A phenylalanine in a loop of the target stood out at this binding site, flanked by aliphatic side chains and with an aspartate and an arginine close by. The target was a putative transcriptional regulator from Chromatiaceae, possibly one domain of it, and the binder was a nanobody. Every structure and binding effect described here was computed rather than measured.

Target sequence: MKPTYRLVRLAEGMGRTGLGRSAFYAAISDGFLPKPVKLGRASAWPEHELDSVVAAMIRGDSPELLRDLVRRLHAERAHCGRDIAMPG

Starting nanobody, numbered sequentially rather than by an antibody scheme: QVQLVETGGGLVQTGGSLRLSCKASGRTYGTTSMGWFRQAPGKERDFVAKITIGFGFTTYADSVKGRFTISRDNASNMVYLLMNNLKPEDTAVYYCAAREGPSEEGKYEEDYNYWGQGTQVTVSS

The predicted pose of the binder on its target:
């Protein structure tokens, strides 16, 4: 099977993180969840970015590590699906 | 606008426990964290504890670590401060506070946008 990318909408994002609507947006505003990708007026979130944050929460990562993760996830968006570097 | 109302203050003996509650109402969706401060007579407002609204990360002043627990109920917009093993030096007016926007700190009075009216906690020997 080939890997695919998915964008998920708010209801699924809330379900994956276990957060209610207000907590979900508070977490985005506080830098603990990635900002949405806009599809016209609609908001969606990359599935793998939400999963990365959930994994970090399962590990018990500190708040600072979580904000660092989100910053890296945002930075990686510009190169999604592109080869940046290949180890030797 | 966010409105904050504290309850649960009172008189308790040294070694006793109290639980303070803070209900947030109004336009709360912009709030990223809530906290508790306290002000003893003749002193400035001092940080006690904070909790983030999203994932519930907590921060405590050193003087209360291990004795106080801040918690939150997402469904009811309630924040609680459970105070165990109270000491006379914990006597103060306790204020609930709410912050809008991201912050890595939130330990100072000026970091918070909204304040409750305060509830008195008195710890007798």
């Amino acid at each position: 099977m080939k890997p695919t990318y998915r964008l998920v909408r708010l209801a699924e994002g809330m379900g994956r993180t276990g957060l209610g609507r207000s907590a979900f947006y508070a977490a985005i505003s506080d830098g603990f969840l990635p900002k949405p990708v806009k599809l016209g007026r609609a908001s969606a979130w990359p599935e793998h970015e939400l999963d990365s944050v959930v994994a970090a929460m399962i590990r018990g990562d500190s708040p600072e590590l979580l904000r660092d993760l989100v910053r890296r996830l945002h930075a990686e968006r510009a190169h999604c699906g592109r080869d940046i570097a290949m180890p030797g | 606008q966010v409105q904050l109302v504290e309850t649960g203050g009172g008189l308790v003996q040294t070694g006793g426990s109290l639980r303070l509650s803070c209900k947030a109402s109004g336009r709360t969706y912009g709030t990223t964290s809530m906290g508790w401060f306290r002000q003893a007579p003749g002193k400035e407002r001092d940080f006690v504890a904070k909790i983030t609204i999203g994932f519930g990360f907590t921060t405590y002043a050193d003087s209360v670590k291990g004795r106080f627990t801040i918690s939150r109920d997402n469904a009811s917009n309630m924040v609680y401060l459970l105070m165990n093993n109270l000491k006379p030096e914990d006597t103060a007016v306790y204020y609930c506070a709410a912050r809008e926007g991201p912050s890595e700190e939130g330990k100072y009075e000026e970091d918070y946008n909204y304040w409750g009216q305060g509830t008195q906690v008195t710890v007798s020997s």

That phenylalanine was the target's Phe32. In the starting model, the binder's Thr52, Phe55 and Phe57, all in CDR2, rested against it, while CDR1 and CDR3 met the more polar surface around the target's Ser29, Asp30 and Arg67. Each variant carried one or more edits to the binder and was compared with the parent, the best design up to that point.

Binding was examined for the variant combining Thr58Ile, Pro102Gln and Ser103Ala, and the result was a predicted gain over the parent. In CDR3, Pro102 had touched only the target's Asp30, whereas the longer, polar glutamine reached Arg67 as well. Ala103 merely brushed Arg67, losing the backbone hydrogen bond that serine had made, and position 58 in CDR2 had no lasting contact either way. Glutamine's reach may have helped, but no edit was tested alone. All three were carried forward.

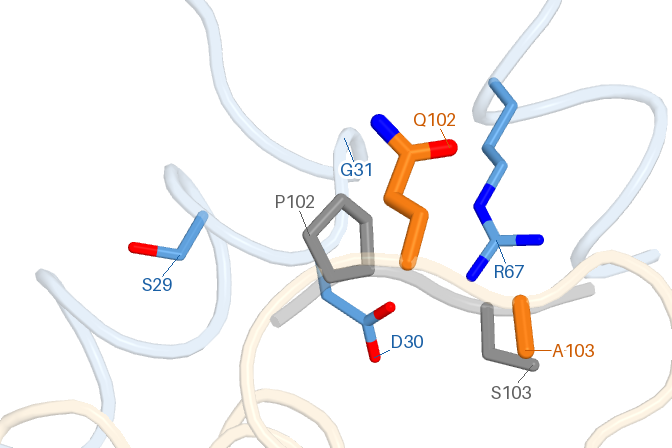
Pro102Gln and Ser103Ala near the target's Asp30 and Arg67, with old side chains in gray, new ones in orange and target residues in blue. Throughout, dashed lines are the polar contacts of just the one model drawn; some don't hold up in repeat predictions, and the text doesn't count them.

Predicted affinity following Ile53Asn, Ala103Trp and Glu104Tyr turned out far lower. Ile53 in CDR2 had lain against the target's Ala26, while the two CDR3 residues only grazed Arg67. The variant could not be placed reliably on the target, so its new contacts were unknown. Either a polar amide facing alanine's methyl group or two bulky rings in CDR3 could have been responsible.

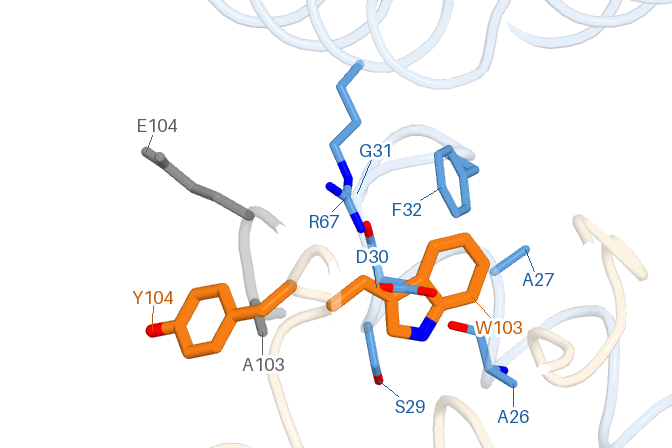
Ala103Trp and Glu104Tyr, with the target's Asp30, Phe32 and Arg67.

The variant with Thr32Pro and Gly54Ala was classed as strongly affinity-reducing in the prediction. Thr32 in CDR1 had sat against the target's Ser29 and Asp30, and Gly54 in CDR2 had skimmed Leu19, Ala23, Ala26 and Ala27. No dependable binding arrangement emerged. Proline removes a backbone NH and alanine adds a methyl group where glycine has none, so either edit might have distorted a closely fitted loop.

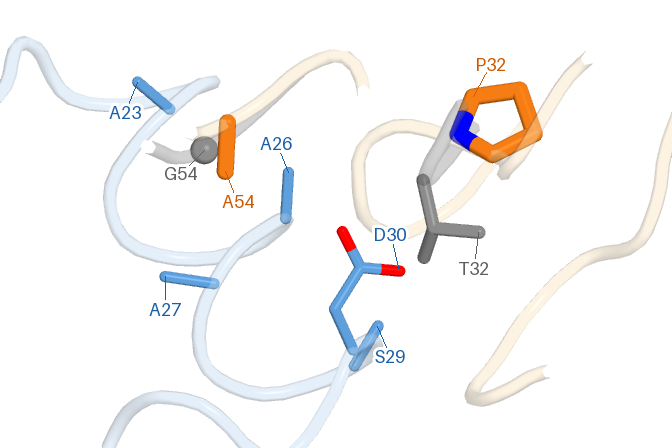
Gly54Ala and Thr32Pro beside the target's Ala23, Ala26, Ala27, Ser29 and Asp30.

The Thr32Ile, Phe57His and Ala103Asn variant was built from the parent, and it was predicted to be much the weaker binder. Phe57 had covered the target's Phe32, Met57, Pro63 and Leu66, a nonpolar patch probably less suited to histidine. Isoleucine also took away the hydroxyl at position 32, while position 103 had little contact to lose. With the variant's placement uncertain, the effects could not be separated.

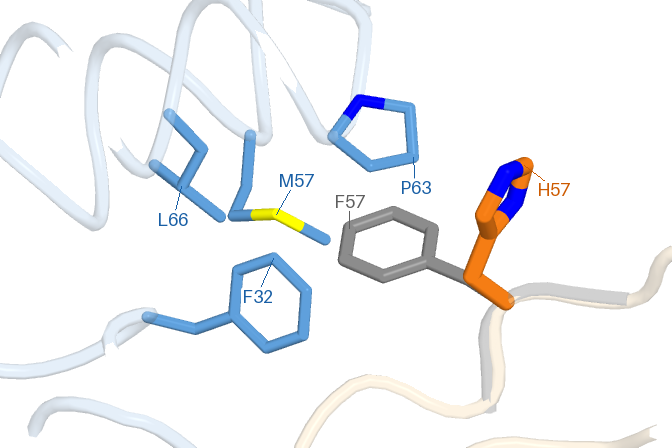
Phe57His with the target's Phe32, Met57, Pro63 and Leu66.

For Gly54Pro with Phe57Gly, the computed result was a large loss of binding relative to the parent. Glycine left no side chain to cover the patch beneath Phe57, and proline put a rigid ring where the loop passed the target's helical alanines. Both were plausible reasons why the model found no convincing fit.

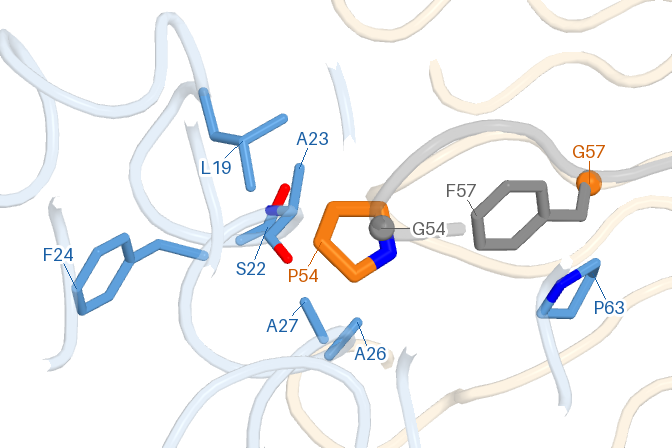
Phe57Gly and Gly54Pro near the target's Leu19, Ala23, Ala26, Ala27 and Pro63.

Modelled affinity following Thr32Leu alone was far lower. Threonine's contacts with the target's Ser29 and Asp30 gave way to no reliable interface at all. This single edit showed that the position mattered in its own right. A small, hydroxyl-bearing side chain presumably suited these polar neighbours better than the larger, purely hydrophobic leucine.

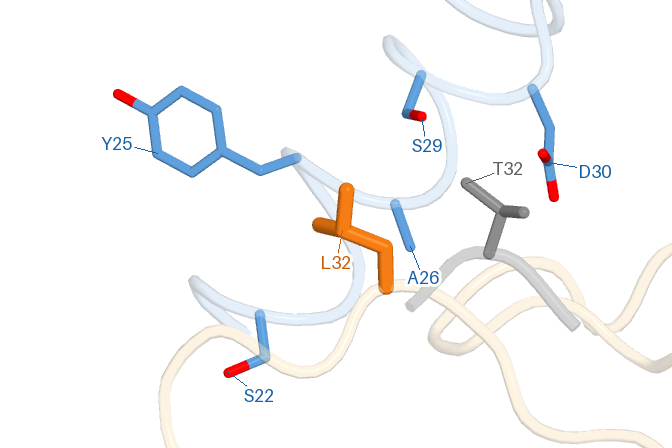
Thr32Leu beside the target's Ala26, Ser29 and Asp30.

Thr31Ala with Phe55Leu was predicted to reduce affinity sharply. Thr31 in CDR1 had only brushed the target's Ala26, but Phe55 had nestled among Leu19, Ala27, Phe32, Leu33, Val53, Met57 and Leu66. Leucine is hydrophobic too, but smaller and not flat, and it may have filled this pocket poorly. That made it the likelier cause, although the edits came together and the variant's position on the target was unresolved.

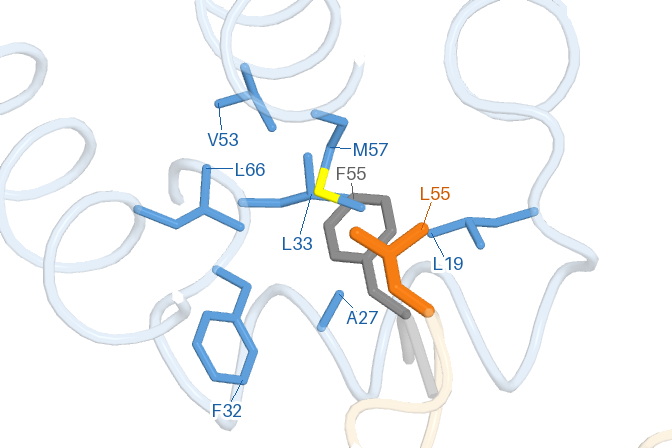
Phe55Leu among the target's Leu19, Ala27, Phe32, Leu33, Val53, Met57 and Leu66.

Built from the same parent, the Thr31Val and Ser33Ala variant was computed to be the stronger binder. Val31 grazed the target's Ala26 just as threonine had, and Ala33 gave up serine's faint contact with Asp30. Each edit removed a hydroxyl from CDR1 with little change in size, but the contacts did not explain the gain. Both edits passed into the new parent.

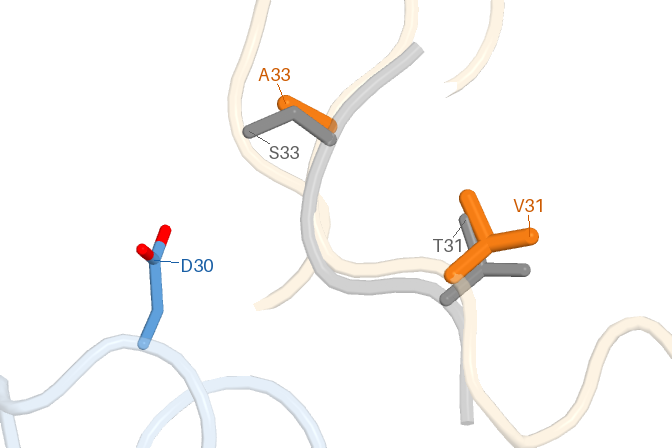
Thr31Val and Ser33Ala, with the target's Asp30.

When binding was examined for Gly101Tyr, the prediction was a large loss against the parent. This CDR3 glycine had only lightly touched the target's Ser29 and Asp30, yet the tyrosine variant had no trustworthy bound structure. The ring may have lacked room, or the loop may have needed glycine's backbone freedom. A residue with little contact can still be hard to replace.

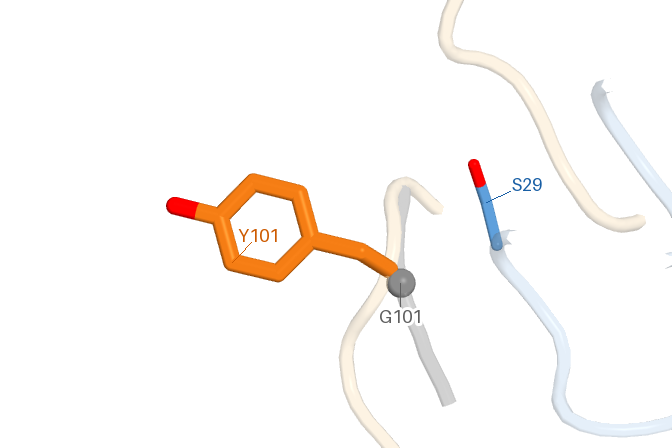
Gly101Tyr beside the target's Ser29.

Following Phe55Arg, Phe57Pro and Gly101Ser, expected affinity came out far lower, and the model could not settle on a complex. Both rings that had engaged the target's Phe32, Met57 and Leu66 were gone. Burying arginine's charge in that hydrophobic pocket would probably be costly, and proline could hardly cover the same area as phenylalanine. Any separate effect of Ser101 was hidden.

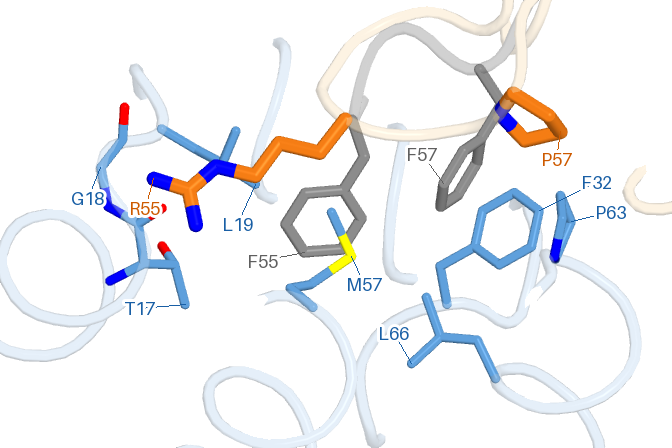
Phe55Arg and Phe57Pro near the target's Leu19, Phe32, Met57, Pro63 and Leu66.

The single edit Glu104Lys was classed as affinity-enhancing in the prediction. Glu104 had formed a salt bridge with the target's Arg71 in the starting design, but in the parent it only grazed Arg67, and lysine did the same. The contacts left the gain unexplained, and simple charge pairing with arginine would have suggested the opposite. Lys104 was carried forward.

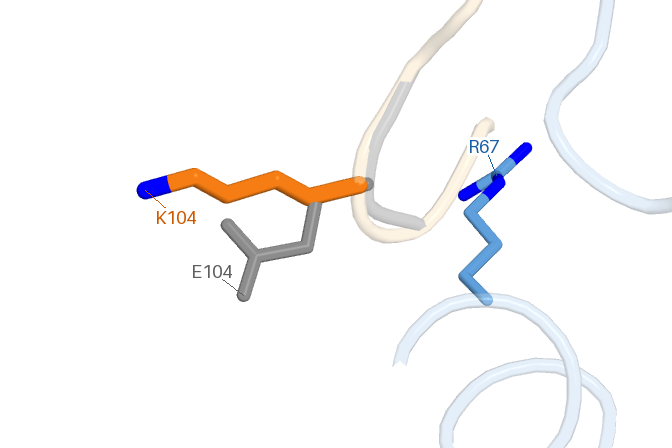
Glu104Lys beside the target's Arg67.

The Gly54Ala and Phe57Tyr variant was made from this parent, and it was predicted to be a far weaker binder. Ala54 pressed against the target's Ala27, and Tyr57 kept Phe32, Pro63 and Leu66 but lost Met57. The binder's Thr52 gained contact with Phe32, while its unedited Phe55 lost Ala27, Leu33 and Val53. The added methyl, the added hydroxyl or both seemed to have shifted CDR2 and partly unseated Phe55, a reminder that edits can disturb their neighbours.

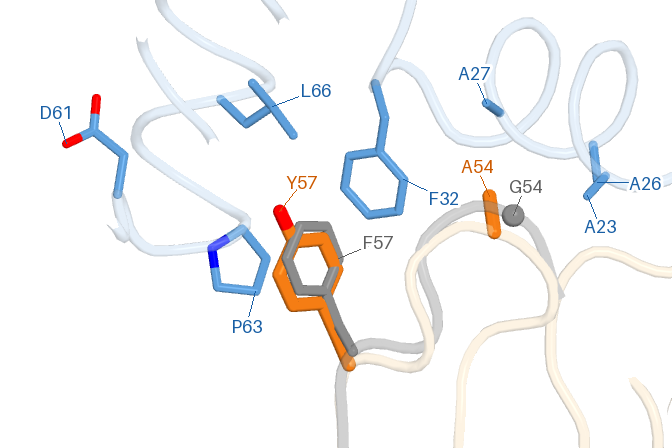
Phe57Tyr and Gly54Ala with the target's Ala27, Phe32, Pro63 and Leu66.

Binding was computed for Gln102Pro, Ala103Glu and Asn113Asp together, and the result was a loss relative to the parent. In CDR3, proline only skimmed the target's Ser29 and Asp30, where glutamine had sat firmly against Asp30. The backbone of Ala103 had by now formed a hydrogen bond with Arg67; that of Glu103 bonded to Asp30 instead, with the two negative charges close together. Position 113 stayed clear of the target. Charge repulsion and looser packing could each have contributed.

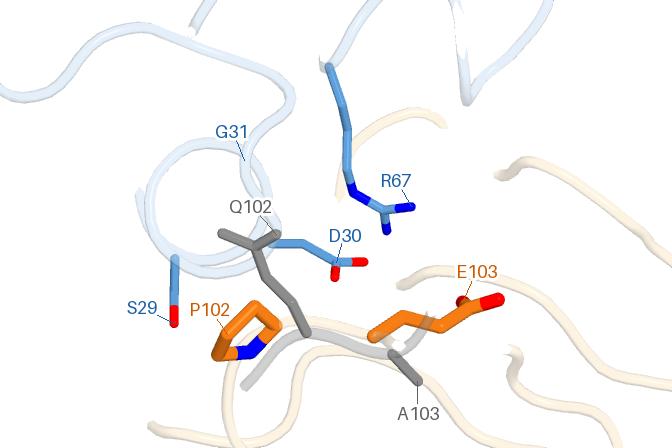
Ala103Glu and Gln102Pro near the target's Ser29, Asp30 and Arg67.

Predicted affinity after Ile53Tyr, Phe57Tyr and Gly101His was much lower, with no credible placement on the target. Rings replaced the isoleucine on the target's Ala26 and the glycine beside Ser29 and Asp30, while position 57 gained a hydroxyl over nonpolar surface. Crowding was a reasonable guess, but no single edit could be blamed.

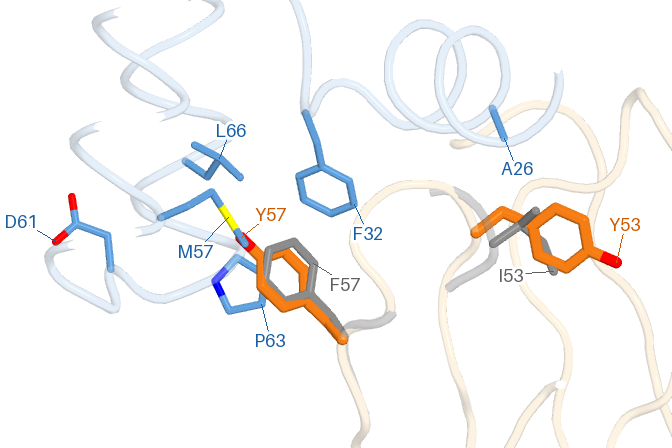
Phe57Tyr and Ile53Tyr near the target's Ala26, Phe32, Met57, Pro63 and Leu66.

On its own, Phe57Arg was computed to be strongly affinity-reducing. The ring's contacts with the target's Phe32, Met57, Pro63 and Leu66 were replaced by no well-defined interface. A flexible, charged side chain was probably a poor match for this patch. Histidine, glycine, proline and tyrosine had also fared badly here, though always alongside other edits, consistent with a preference for a fully nonpolar ring.

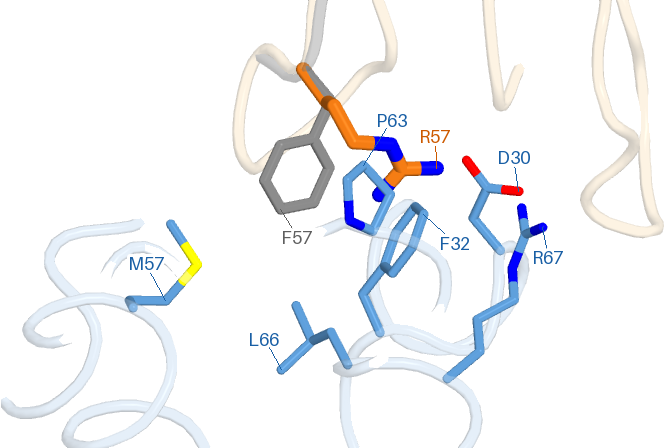
Phe57Arg with the target's Phe32, Met57, Pro63, Leu66 and Arg67.

The Thr32Asp and Gln102Phe variant, built from the parent, was modelled as much the weaker binder and could not be positioned with confidence. Both original residues had touched the target's Asp30. Aspartate would bring a like charge to it, and phenylalanine a ring unable to donate a conventional hydrogen bond, so either could have been at fault.

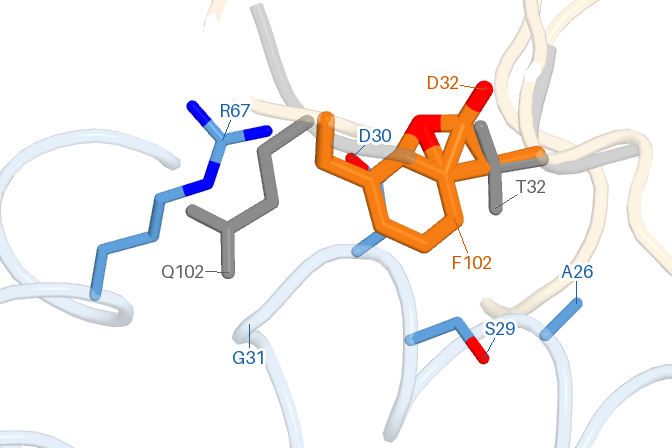
Gln102Phe and Thr32Asp near the target's Ser29, Asp30 and Arg67.

The best design overall was the one completed by Glu104Lys, which also carried Thr31Val, Ser33Ala, Thr58Ile, Pro102Gln and Ser103Ala. It was predicted to bind far better than the starting nanobody, with a confidently modelled interface.

Final sequence: QVQLVETGGGLVQTGGSLRLSCKASGRTYGVTAMGWFRQAPGKERDFVAKITIGFGFITYADSVKGRFTISRDNASNMVYLLMNNLKPEDTAVYYCAAREGQAKEGKYEEDYNYWGQGTQVTVSS

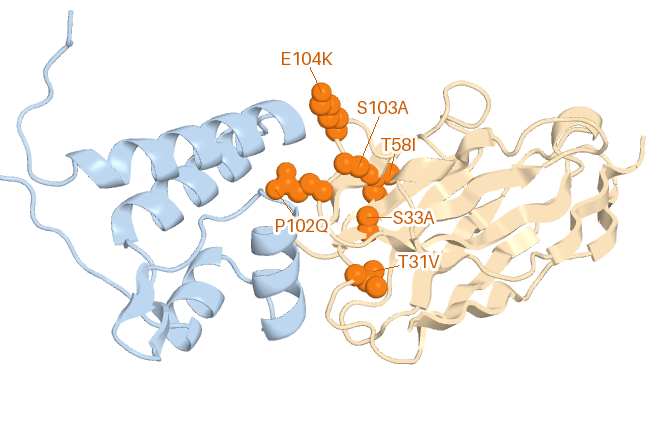
The whole final complex, with the target in pale blue, the binder in pale orange and side chains that differ from the start as orange spheres.

The predictions favored a binder anchored by Phe55 and Phe57 on the hydrophobic surface around the target's Phe32, supported by nonpolar Ile53 on Ala26. They favored small, polar Thr32 against the target's Ser29 and Asp30, and glycine at binder positions 54 and 101, although position 54 was never edited alone. In the best model, the binder's Gln102 rested on Asp30, the Ala103 backbone hydrogen-bonded to Arg67, and Arg99 formed a salt bridge with Asp30 despite lying near Arg67's like charge. Predicted gains came from edits around this core. The changes to avoid, on this evidence, were smaller or more polar replacements for either phenylalanine, added bulk at Thr32 or the glycines, and probably negative charge beside the target's Asp30.